Side-chain edits in a minibinder against a COQ10 START domain protein

The target is a coenzyme Q-binding protein COQ10 START domain-containing protein from Hyphomicrobiales: MPSNVFRFDESWDIPEATPQEVWEVLSDAELLPLWWGDVYKEVVPLDRKGKGVVGSRAKARARGALPYELNFIVEAAELEPGRLVVVKTFGDFDGLWRAELSPSGTGTHVKLIWQVTVLRPILKLLAPILRHAFAWNHRWTTPRGEAGLRRYLAQKNGRAA

The starting design is a minibinder of 63 residues: NSEYAGLSNDELDEILDLLRASADFFIEAAKEHGGAKADEARYIIGMLLATIAEVEYILKQRQ

The site on the target joins a loop running from Ala65 to Tyr68 with a helical surface carrying the nonpolar Ile122, Leu123, Leu125, Leu126, Pro128 and Ile129, followed by His132, Ala133 and Trp136. Arg120 and Arg139 add positive charge at either end of that stretch. The binder meets the site with an N-terminal loop, two helices and the loop between them. Throughout, residues numbered up to 63 are the binder's, and higher numbers are the target's.

Every structure and outcome here is computed, and none rests on a binding measurement. Each mutant is made from and compared with the reference, the best design so far.

1. What happens with threonine in place of Leu48, a second-helix residue that rests against the target's Ile129? The mutant is a better predicted binder and becomes the reference. Thr48, smaller and more polar, only grazes Ile129, so the contacts do not explain the gain.

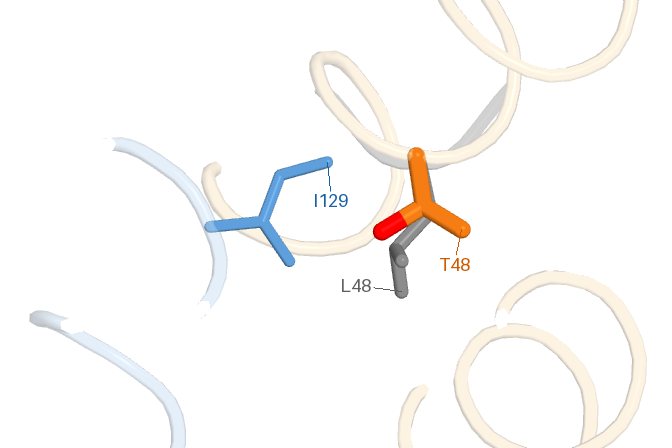
Threonine (orange) in place of the binder's Leu48 (gray), with the target's Ile129 in blue. Here and below, any dashes link polar atoms that lie close in one sampled model; the description keeps to bonds found in a majority of the models.

2. How does the binder fare with arginine in place of Glu14 and asparagine in place of Tyr43? Glu14, in the first helix, forms a salt bridge with the target's Arg120 and touches Ile122, while Tyr43, in the second, lies against His132. This mutant is expected to be a far weaker binder, and both edits are dropped. Arg14 puts a positive charge near Arg120, Asn43 hardly reaches His132, and the backbone hydrogen bonds from Leu18 and Ser22 to Tyr68 disappear. Charge repulsion is a plausible cause, though the effects of the two edits cannot be separated.

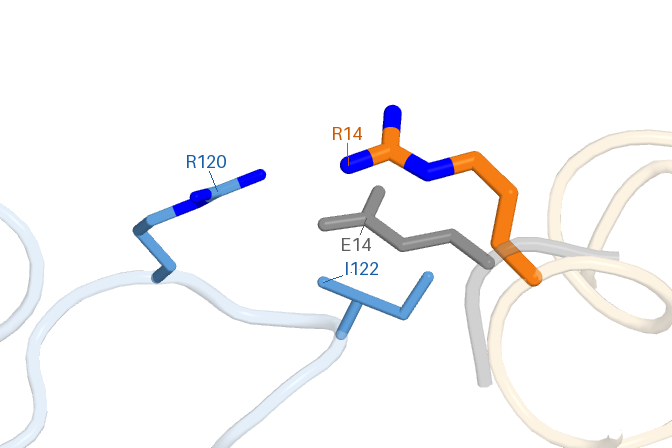
Arginine in place of Glu14, with the target's Arg120 and Ile122.

3. Does valine in place of Ile44, which meets the target's His132 from the second helix, make a difference? Predicted binding stays about the same, so Ile44 remains. Val44 still meets His132, which may be all this position needs. Elsewhere Glu40 gains a hydrogen bond to His132, while Leu7 loses touch with Leu125 and Leu18 with Tyr68.

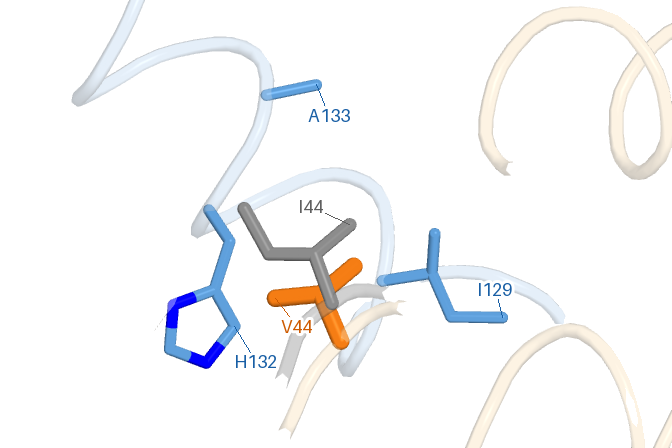
Valine in place of Ile44, with the target's Ile129, His132 and Ala133.

4. What comes of valine in place of Tyr4? This loop tyrosine lies against the target's Leu125 and Leu126 and hydrogen-bonds to the backbone of Leu125. The edit is predicted to diminish binding and is not kept. Val4 retains only nonpolar contact with Leu125, and Glu11 parts from Ile122. The lost hydrogen bond, which a valine side chain cannot supply, may account for the decline.

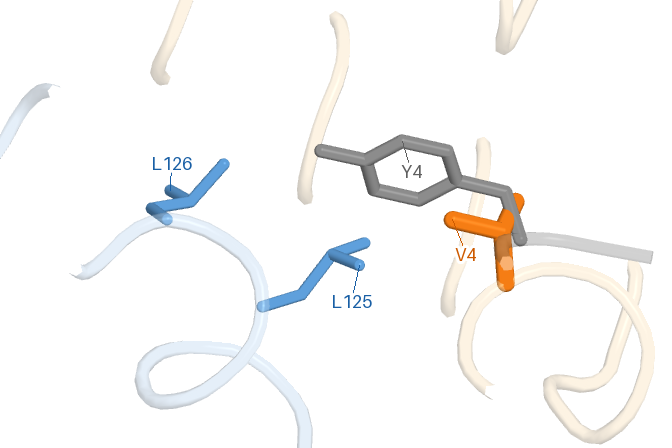
Valine in place of Tyr4, with the target's Leu125 and Leu126.

5. In the first helix, Ser22 makes a backbone hydrogen bond to the target's Tyr68, so what does leucine in place of Ser22 do? It is predicted to boost binding and joins Thr48 in the reference. Leu22 nestles against Tyr68 without that hydrogen bond. A larger nonpolar side chain probably suits the aromatic ring better than a small polar one.

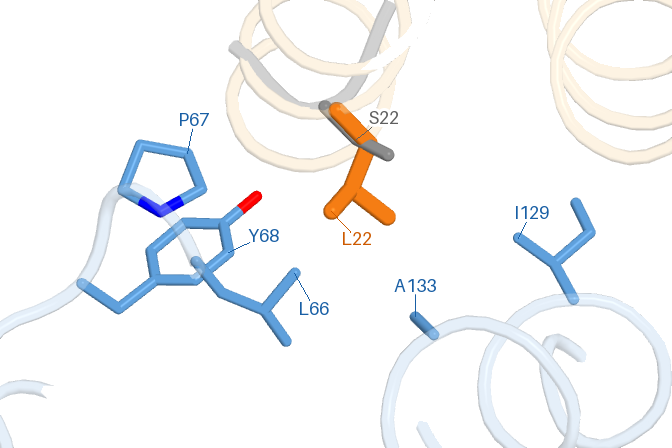
Leucine in place of Ser22, with the target's Leu66, Pro67, Tyr68, Ile129 and Ala133.

6. What is the effect of proline in place of both Glu3 and Ala21? Glu3, in the N-terminal loop, touches the target's Leu125, and Ala21, in the first helix, touches Pro67. The mutant is expected to be a stronger binder, and both prolines enter the reference. Pro3 only brushes Leu125 and Pro21 stays against Pro67, while Leu19 gains contact with Ile129 and Leu22 with Ala133. Proline restricts the backbone and often bends a helix, which might seat these leucines better, but neither edit can be credited alone.

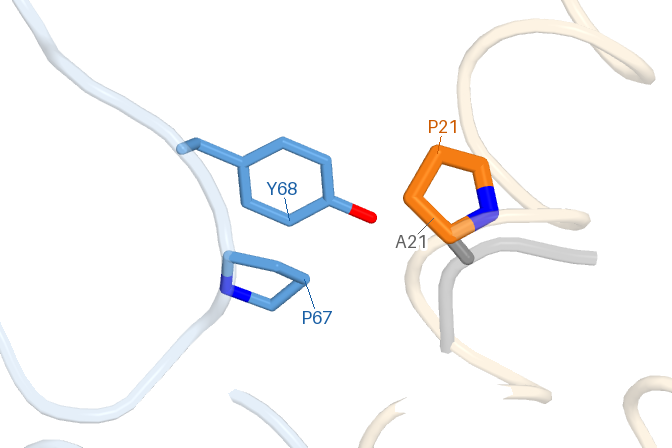
Proline in place of Ala21, with the target's Pro67 and Tyr68.

7. How does glutamine do in place of Glu14, which pairs with the target's Arg120 and touches Ile122? The edit is expected neither to help nor to hurt, and Glu14 stays. Gln14 keeps the Ile122 contact and hydrogen-bonds to Arg120, suggesting that a neutral partner can stand in for the salt bridge.

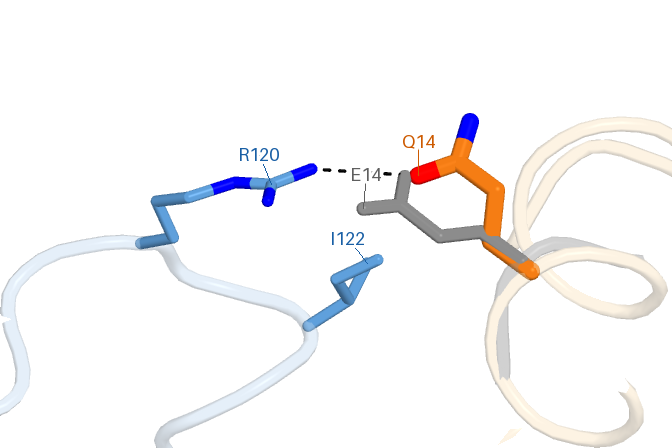
Glutamine in place of Glu14, with the target's Arg120 and Ile122.

8. What about histidine in place of Tyr43, whose ring leans on the target's His132? The mutant is about an equal predicted binder, leaving the reference unchanged. His43 also leans on His132, so a smaller ring seems sufficient.

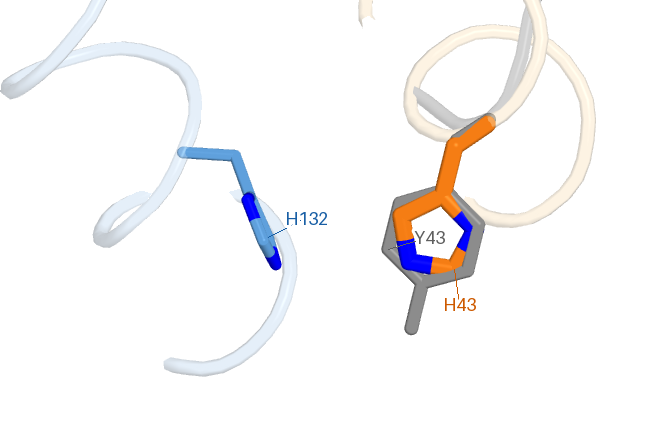
Histidine in place of Tyr43, with the target's His132.

9. What follows from leucine in place of Phe25 together with tyrosine in place of Glu40? From the first helix, Phe25 spans the target's Ala65, Leu66, Pro67 and Trp136. From the second, Glu40 touches Trp136 and forms a salt bridge with Arg139. Predicted binding is essentially unchanged, and neither edit is kept. Leu25 reaches only Leu66 and Pro67, while Tyr40 gives up the salt bridge, lies against His132 and Trp136, and hydrogen-bonds to His132. Ile15 also loses Ile122, and Met47 loses Pro128. Gains and losses may cancel.

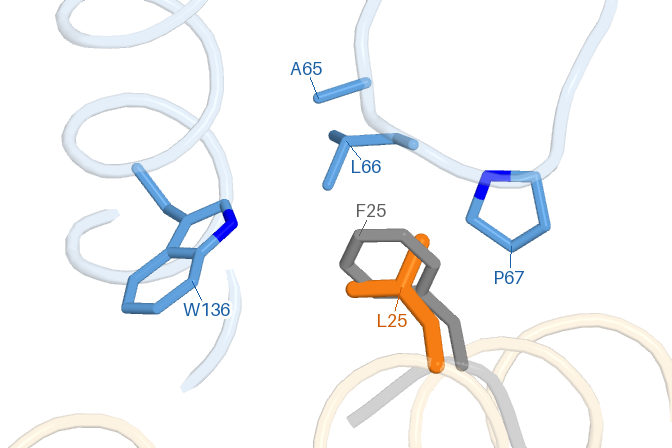
Leucine in place of Phe25, with the target's Ala65, Leu66, Pro67 and Trp136.

10. Does phenylalanine in place of Tyr43, the neighbor of the target's His132, change anything? The mutant is expected to bind about as well as the reference, which keeps its tyrosine. Phe43 holds the same contact, so the hydroxyl group appears dispensable.

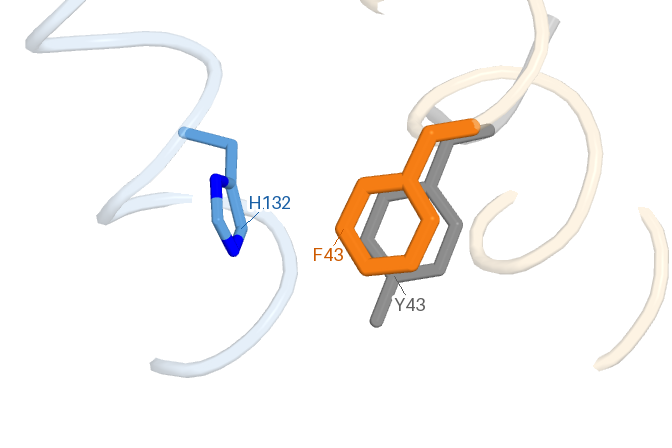
Phenylalanine in place of Tyr43, with the target's His132.

11. What results from histidine in place of Phe25, which bridges the target's Ala65, Leu66, Pro67 and Trp136? The prediction shows no clear change in binding, and Phe25 remains. His25 stays against Pro67 and hydrogen-bonds to the backbone of Ala65, while Leu22 loses Ala133. The new polar bond may make up for the reduced nonpolar contact.

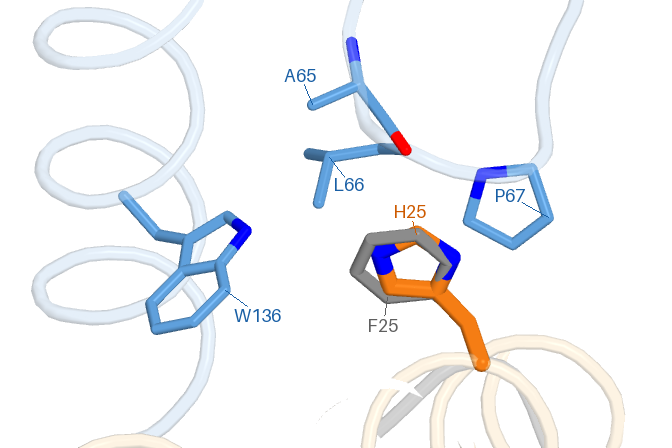
Histidine in place of Phe25, with the target's Ala65, Leu66, Pro67 and Trp136.

12. How does phenylalanine fare in place of Leu7, a loop residue touching the target's Ile122 and Leu125? The mutant is neither a better nor a poorer predicted binder and is set aside. Phe7 keeps those contacts and adds Pro121, and Pro3 settles against Leu125, but Glu11 and Glu14 lose Ile122. The larger ring seems to redistribute contact without improving the overall fit.

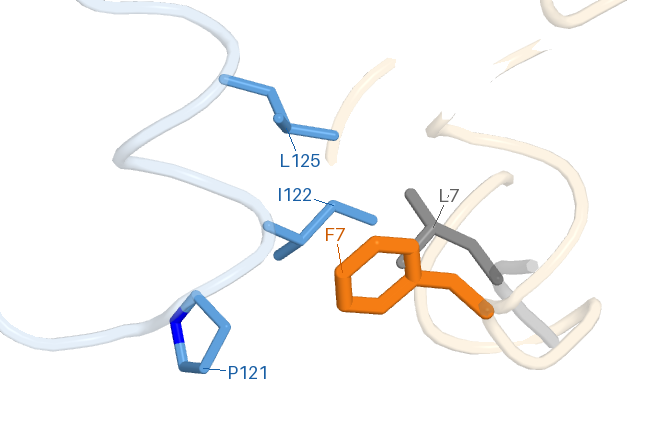
Phenylalanine in place of Leu7, with the target's Pro121, Ile122 and Leu125.

13. What happens with valine in place of Leu18? This first-helix leucine meets the target's Tyr68 through both nonpolar contact and a backbone hydrogen bond. Expected binding holds roughly steady, and Leu18 stays. Val18 keeps only the hydrogen bond, and Tyr4 loses Leu126. Leucine's extra reach apparently adds little in this reference.

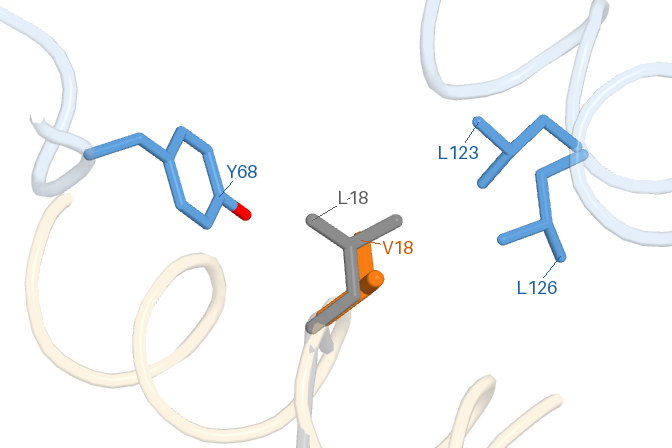
Valine in place of Leu18, with the target's Tyr68, Leu123 and Leu126.

14. Does methionine in place of Ile15, which sits against the target's Ile122 and Leu126 from the first helix, matter? The edit is predicted neither to boost nor to diminish binding and is not carried forward. Met15 preserves these contacts, although Tyr4 loses Leu126 and Leu19 loses Ile129. A flexible nonpolar chain seems able to fill the same space.

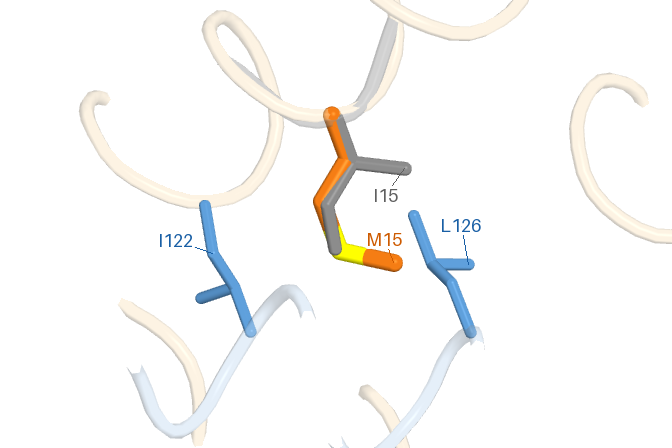
Methionine in place of Ile15, with the target's Ile122 and Leu126.

15. What does tyrosine do in place of Glu14, the salt-bridge partner of the target's Arg120 and a neighbor of Ile122? The mutant is a comparable predicted binder, so the reference stands. Tyr14 hydrogen-bonds to Arg120 and touches Ile122 and Leu123, while Leu7 loses Ile122. As with glutamine, a neutral hydrogen-bonding group appears to satisfy the arginine.

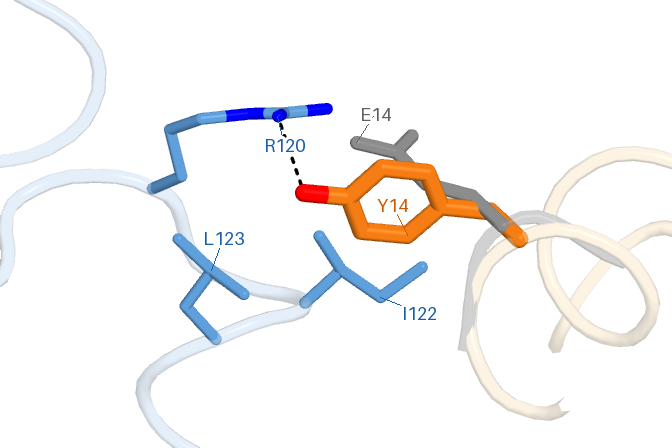
Tyrosine in place of Glu14, with the target's Arg120, Ile122 and Leu123.

16. What comes of leucine in place of Met47, which reaches from the second helix to the target's Pro128, Ile129 and His132? Little change in binding is predicted, and Met47 is retained. Leu47 only skims those residues, so the contacts do not explain why the edit is tolerated.

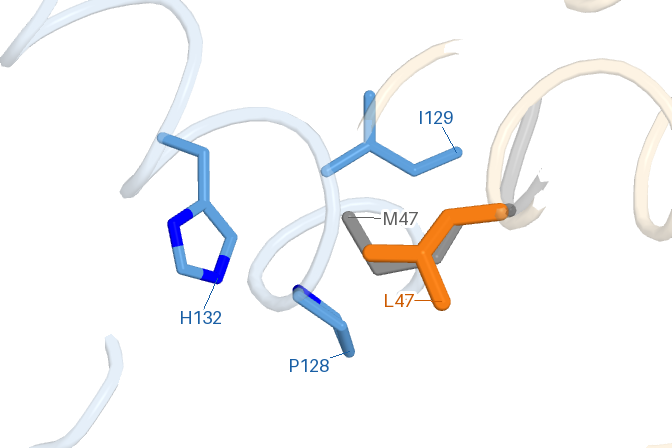
Leucine in place of Met47, with the target's Pro128, Ile129 and His132.

17. How does the binder respond to tyrosine in place of Ala41, a second-helix residue lying against the target's Trp136? The edit is expected to hurt and is dropped. Tyr41 touches and hydrogen-bonds to Trp136, and Leu22 gains Leu66, but Ala29 and His33 lose Trp136 and Phe26 loses Ala133. The bulky ring probably displaces the residues that otherwise surround the tryptophan.

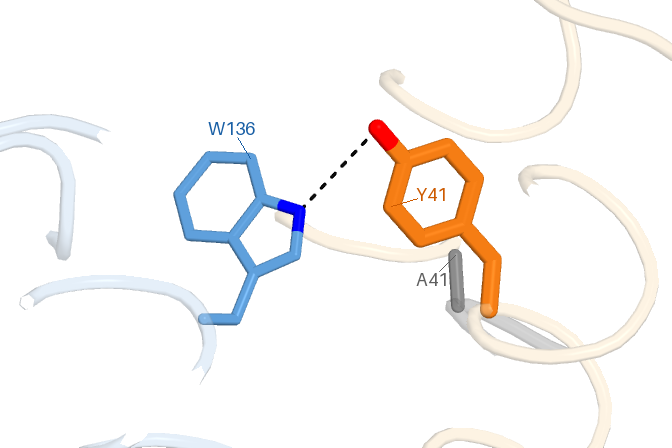
Tyrosine in place of Ala41, with the target's Trp136.

18. What is the effect of leucine in place of Tyr4, which in this reference touches the target's Leu125 and Leu126? The mutant is expected to be about as strong a binder, and Tyr4 stays. Leu4 makes only glancing contact with Leu125. The contrast with valine may arise because Tyr4 here has no hydrogen bond to the Leu125 backbone to lose.

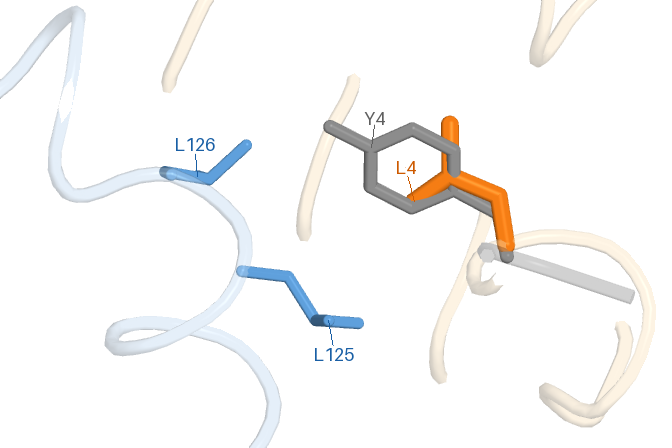
Leucine in place of Tyr4, with the target's Leu125 and Leu126.

The best design overall is mutant 6, with proline in place of Glu3 and Ala21, leucine in place of Ser22 and threonine in place of Leu48. It is a far better predicted binder than the start, and its interface is modelled with confidence.

Its sequence is: NSPYAGLSNDELDEILDLLRPLADFFIEAAKEHGGAKADEARYIIGMTLATIAEVEYILKQRQ

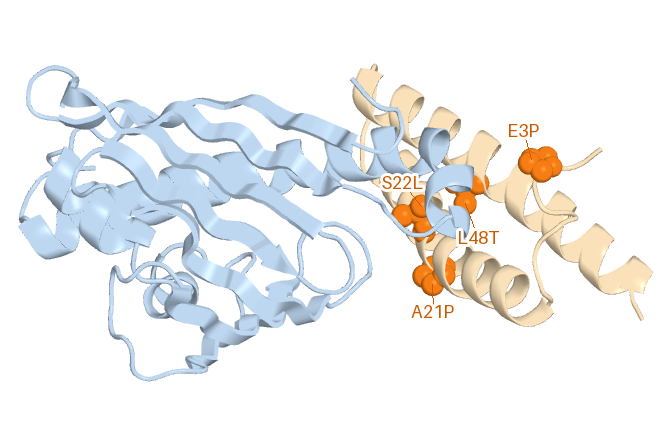
The whole final complex, with the target in pale blue, the binder in pale orange and the side chains that differ from the start as orange spheres.

Against this target, the predictions favor a broad, mostly nonpolar face. The binder's Tyr4, Leu7, Ile15 and Leu19 cover the target's patch of Ile122, Leu125, Leu126 and Ile129. Leu18, Pro21 and Leu22 meet Pro67 and Tyr68, with leucine preferred to serine at position 22. Phe25, Phe26, Ala29, His33, Lys37, Glu40 and Ala41 surround Trp136, while Tyr43, Ile44 and Met47 meet His132. Glu14 and Glu40 pair with the flanking Arg120 and Arg139.

The predictions also favor a small side chain at position 41, threonine over leucine at 48, and the prolines at 3 and 21 taken together. Position 14 accepts an acidic or neutral hydrogen-bond partner for Arg120, position 43 accepts each aromatic ring tried, and position 25 accepts histidine as well as phenylalanine. Positions 7, 15, 18, 44 and 47 each tolerate another nonpolar side chain without clear gain. The predictions argue against a bulky ring at 41, valine at 4 where tyrosine bonds to the target's backbone, and the combination of a positive charge at 14 with asparagine at 43.